The target is a YhbY family RNA-binding protein from Erysipelotrichia. The site is a largely helical surface where nonpolar side chains lie beside charged ones.

Target sequence: MLTPQQKKTLKSLASTSKLRYQIGKNDLTPSLILMLDKALVAHELIKIDVMKGCSLPIMEIALDIANDLNAELVHVIGRVIVLYRKNKNNPKIKI

Starting antibody Fv: VH: EVKLQESGPSLVKPSQTLSLTCSVTGDSITSDIWSWIRQFPGNRLEYMGFVFYNGRPYYNPSLKSRISITRDTSKNQYYLDLNSVTTEDTAVYYCANFLMDYWGQGTTVTVSS VL: DIELTQSPATLSVTPGNSVSISCRASQSVLASDGDNNLFWYQQKSHESPRLLIKYATELVSGIPSRFSGSGSGTDFTLSINSVETEDLAVYFCQQAKGSSITFGGGTKLEIK

Every structure and outcome here is computed rather than measured, with effects drawn from comparing predicted interfaces. Binder residues are marked HC (heavy chain) or LC (light chain), and unmarked residues belong to the target. Numbering runs sequentially along each chain. Each round modifies the parent sequence, the best design so far.

## Round 1

Problem: HC Y58 rests on P30, while LC A96 grazes P30, S31 and L34. Is the HC Y58W + LC A96V variant predicted to bind less or more avidly than the parent sequence?

Solution: More avidly, and both swaps are kept. HC W58 stays on P30, and LC V96 packs against all three neighbours. Hydrogen bonding to S31 passes from LC N37 to the LC G98 backbone. Fuller packing probably helps, though neither swap can be credited alone.

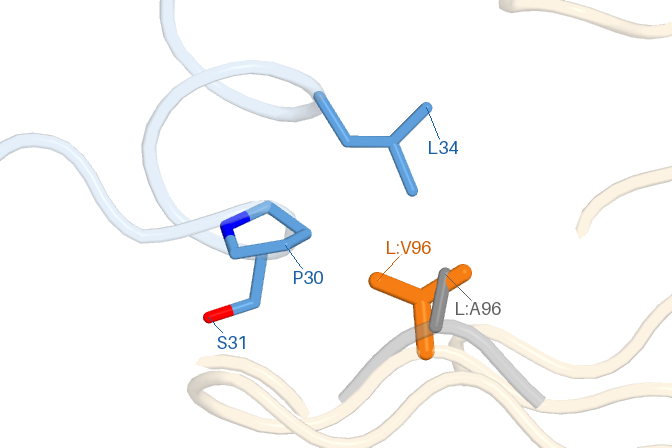
LC A96V beside target P30, S31 and L34, with the old side chain gray, the new one orange and target residues blue. Dashes in these pictures mark polar contacts in a single prediction; the text counts only contacts that most of the models share.

## Round 2

Problem: HC Y53, in CDR-H2, hydrogen-bonds to D37, makes a backbone hydrogen bond with D68, and lies against D68, L69 and N70. Does HC Y53H reduce predicted binding?

Solution: Yes, sharply. Histidine keeps the packing and a bond to the D68 backbone but loses D37, probably because it lacks tyrosine's reach.

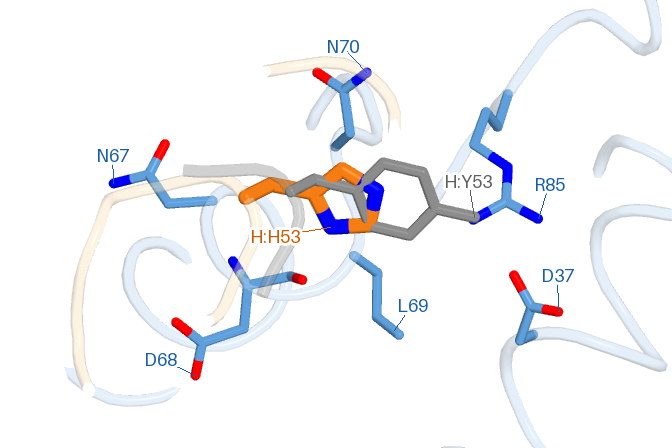
HC Y53H with target D37, D68, L69 and N70.

## Round 3

Problem: HC I33 brushes the target's I33, and LC S99 brushes T29 and P30. Could HC I33V + LC S99D weaken the modelled interaction?

Solution: Yes, it likely weakens it. LC D99 settles against T29, but HC V33 has no stable contact and LC G98 loses one bond to S31. These losses may outweigh the gain.

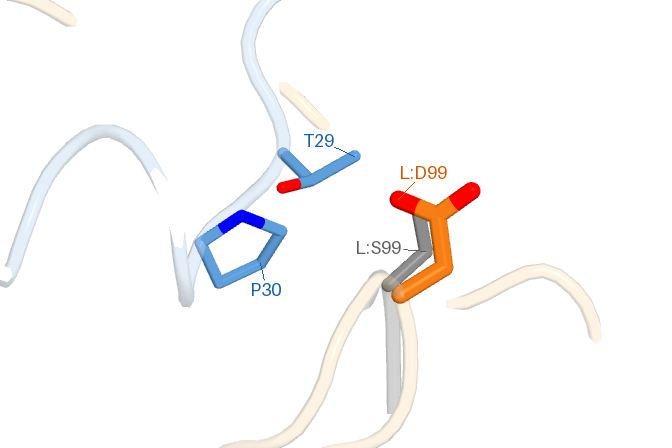
LC S99D with target T29 and P30.

## Round 4

Problem: HC Y53 links D37 to the D68–N70 stretch, and HC W58 covers P30. Indicate whether HC Y53W + HC W58F raises, lowers or preserves predicted binding.

Solution: Lowers it. Both new rings keep their packing partners, but HC W53 loses the hydrogen bonds to D37 and D68, a plausible cause.

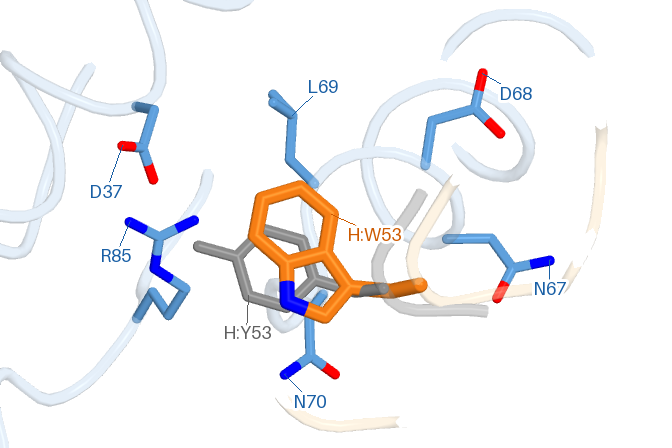
HC Y53W with target D37, D68, L69 and N70.

## Round 5

Problem: LC S32, in CDR-L1, only just reaches M35. Is the LC S32Q variant expected to bind less or more avidly than the parent sequence?

Solution: More avidly, and the swap is kept. Glutamine packs against M35 and hydrogen-bonds to the Q22 backbone. Its extra length apparently spans a gap that serine cannot.

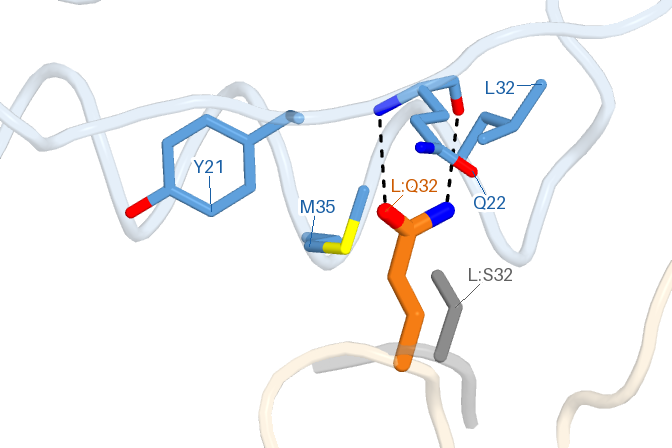
LC S32Q with target Q22 and M35.

## Round 6

Problem: HC F52, in CDR-H2, sits against L28, I33 and D68. Does HC F52W reduce computed binding?

Solution: Yes, greatly. Tryptophan keeps I33 and D68 but leaves L28, and HC F98 loses contact with I33. The larger ring may disturb the surrounding packing.

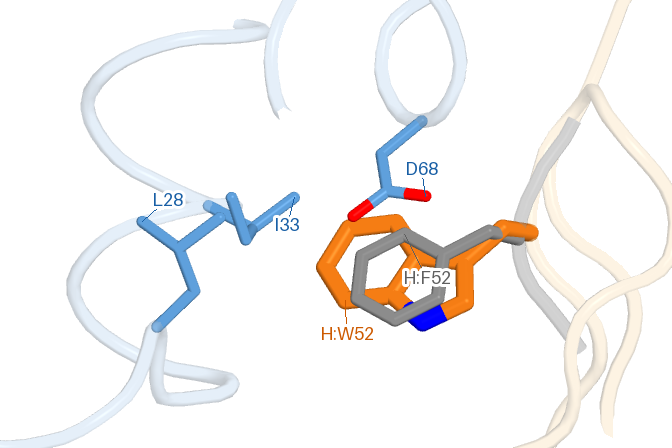
HC F52W with target L28, I33 and D68.

## Round 7

Problem: HC Y53 bonds to D37 and D68, while HC F98, in CDR-H3, covers P30, I33 and L34. Could HC Y53F + HC F98L weaken the predicted interaction?

Solution: Yes, it likely does. HC F53 keeps its other contacts but has no hydroxyl for D37, and HC L98 reaches only L34. Either loss could be responsible, and a restored bond between LC N37 and S31 does not compensate.

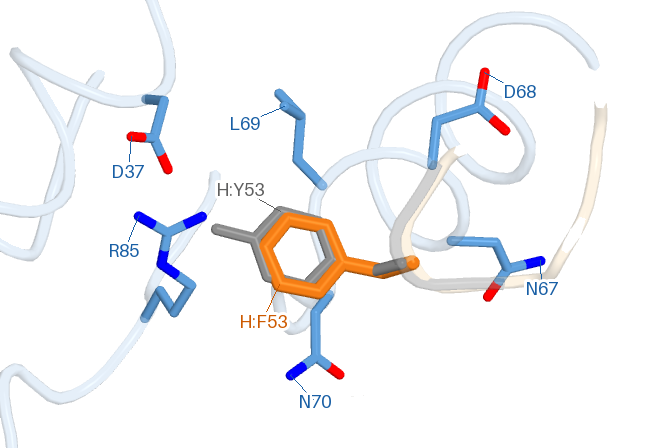
HC Y53F with target D37, D68, L69 and N70.

## Round 8

Problem: LC Y55, in CDR-L2, leans on L34 and K38. Indicate whether LC Y55W raises, lowers or preserves modelled binding.

Solution: Roughly preserves it, so the parent sequence stands. Tryptophan touches only K38, suggesting that the L34 contact is dispensable at this position.

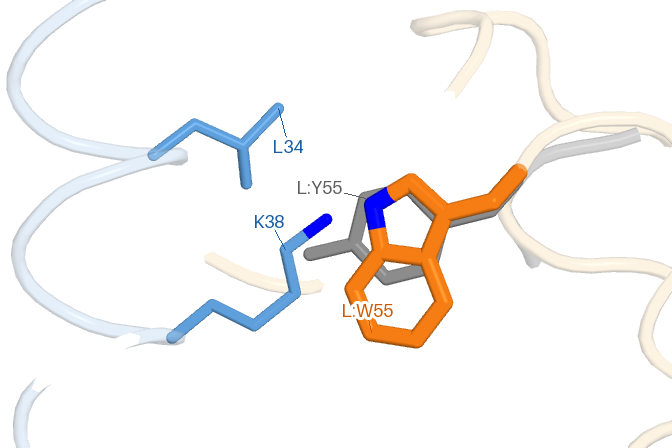
LC Y55W with target L34 and K38.

## Round 9

Problem: HC F98 covers P30, I33 and L34, and LC G98 bonds backbone to backbone with S31. Is the HC F98A + LC G98S variant predicted to bind less or more avidly than the parent sequence?

Solution: Less avidly. HC A98 merely grazes L34, while LC S98 still bonds to S31. The binder shifts: HC F50 moves from I33 to L34, HC F52 leaves L28, and LC F39 leaves L34. HC I33 meets D37, but the like-charged HC D32 also approaches it. Removing the ring may unseat the interface, although the serine could contribute.

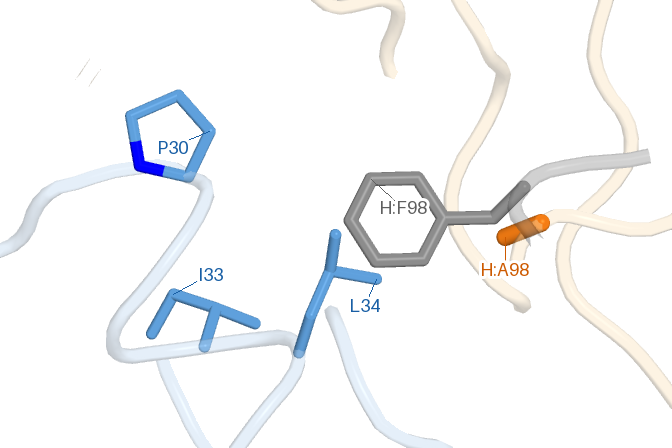
HC F98A with target P30, I33 and L34.

## Round 10

Problem: HC Y53 bonds to D37 and D68, and LC V96, in CDR-L3, contacts P30, S31 and L34. Does HC Y53R + LC V96L reduce predicted binding?

Solution: Yes, severely. Arginine forms a salt bridge with D37 but sits against the positive R85. LC L96 keeps the same partners, HC L99 gains L34, and HC F98 loses I33. Charge repulsion, crowding by leucine or both may outweigh the salt bridge.

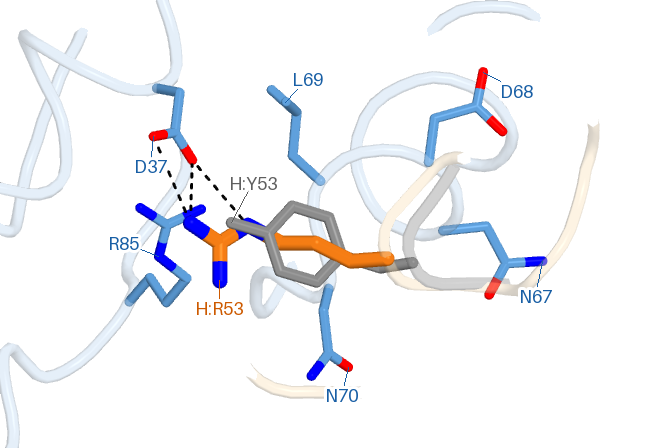
HC Y53R with target D37, D68 and R85.

## Round 11

Problem: HC Y53 spans D37 and D68–N70, while LC Y55 rests on L34 and K38. Could HC Y53S + LC Y55E weaken the computed interaction?

Solution: Yes, it likely weakens it greatly. LC E55 trades L34 for a salt bridge with K38, which also bonds to LC N37. HC S53, however, replaces all of tyrosine's contacts with a bond to the N67 backbone, probably the costlier change.

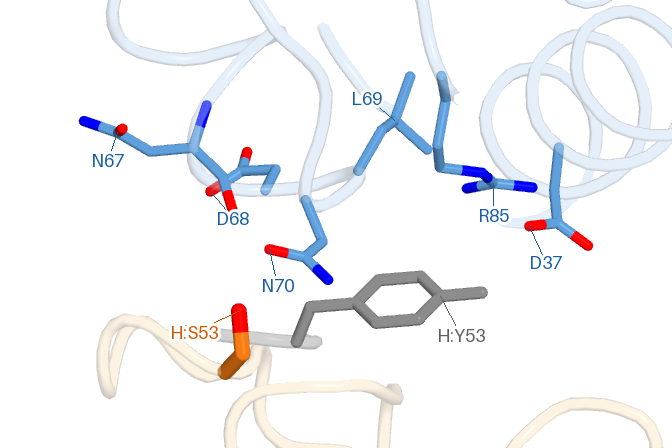
HC Y53S with target D37, N67 and D68.

## Round 12

Problem: HC F52 touches L28, I33 and D68, and HC Y53 bonds to D37 and D68. Indicate whether HC F52S + HC Y53H raises, lowers or preserves expected binding.

Solution: Lowers it steeply. HC S52 hydrogen-bonds to D68 but gives up the nonpolar packing, and HC H53 again misses D37. Histidine alone is very damaging in round 2, so serine's share is unclear.

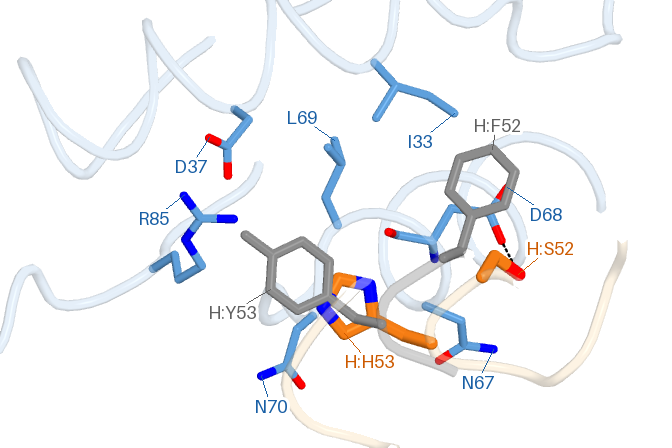
HC F52S + HC Y53H with target I33, D37 and D68.

## Round 13

Problem: LC Q32 bonds to the Q22 backbone and lies against M35. Is the LC Q32E variant predicted to bind less or more avidly than the parent sequence?

Solution: Less avidly. Glutamate loses both interactions and only skims Q22. It matches glutamine in size, so the neutral amide, which can donate a hydrogen bond, probably matters.

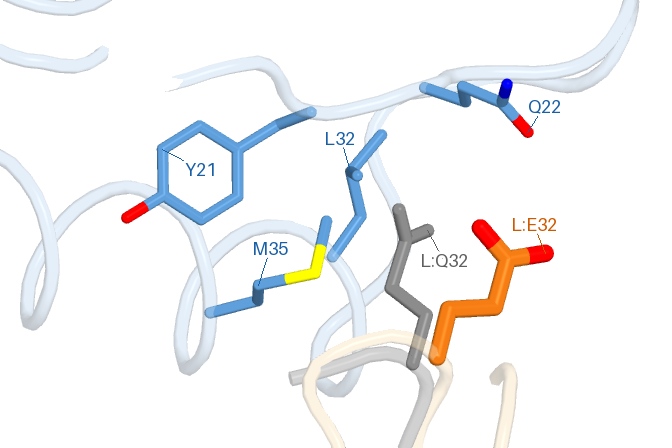
LC Q32E with target Q22 and M35.

## Round 14

Problem: HC F52 contacts L28, I33 and D68, while HC N54 touches N67 and hydrogen-bonds to D68. Does HC F52L + HC N54S reduce modelled binding?

Solution: No, it increases it, and both swaps are kept. HC L52 holds I33 and D68 without L28, so losing L28 is unlikely to explain round 6 by itself. HC S54 retains asparagine's contacts and adds packing against D68. The smaller pair may seat the loop more closely, but their separate effects are unknown.

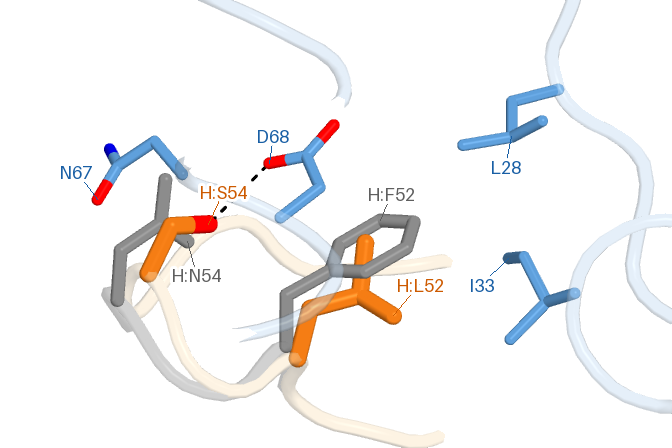
HC F52L + HC N54S with target L28, I33, N67 and D68.

## Round 15

Problem: LC N37 now rests on L34, and LC V96 on P30, S31 and L34. Could LC N37G + LC V96T weaken the predicted interaction?

Solution: Unlikely; it should stay similar, and the parent sequence stands. LC T96 keeps valine's partners, but LC G37 makes no lasting contact. LC D33 also loses its salt bridge to K38, and LC G98 loses one bond to S31. The contacts do not explain why these losses are tolerated.

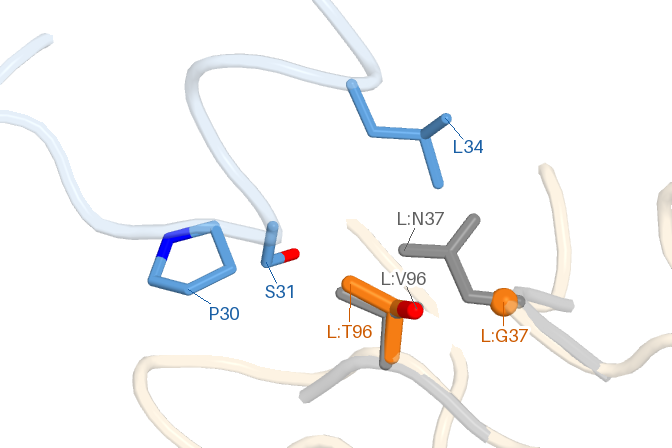
LC N37G + LC V96T with target P30, S31 and L34.

## What the target wants

The best design carries HC F52L + HC N54S + HC Y58W + LC S32Q + LC A96V. It is predicted to bind far better than the starting design, and its interface is modelled with confidence.

Final sequence: VH: EVKLQESGPSLVKPSQTLSLTCSVTGDSITSDIWSWIRQFPGNRLEYMGFVLYSGRPWYNPSLKSRISITRDTSKNQYYLDLNSVTTEDTAVYYCANFLMDYWGQGTTVTVSS VL: DIELTQSPATLSVTPGNSVSISCRASQSVLAQDGDNNLFWYQQKSHESPRLLIKYATELVSGIPSRFSGSGSGTDFTLSINSVETEDLAVYFCQQVKGSSITFGGGTKLEIK

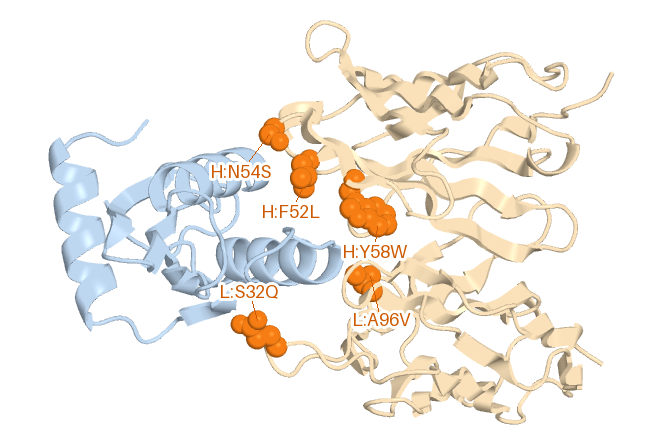
The final complex, with the target pale blue, the binder pale orange and side chains that differ from the start as orange spheres.

The predictions favor nonpolar cover over P30, I33 and L34. In the best design, this comes chiefly from aromatic HC F50, HC W58, HC F98 and LC F39, together with aliphatic HC L52, LC V96 and LC I101.

Around that patch, they favor tyrosine at HC 53 to reach D37 while packing along D68–N70, and glutamine at LC 32 for Q22 and M35. Small, polar HC S54 and positive HC R56 engage D68, acidic LC D33 and LC D35 pair with K38, and the LC G98 backbone holds S31. LC 55 accepts tyrosine or tryptophan.

The predictions argue against replacing HC Y53, placing tryptophan at HC 52 or placing glutamate at LC 32. Shrinking HC F98 also looks unfavorable, though that evidence comes only from paired swaps.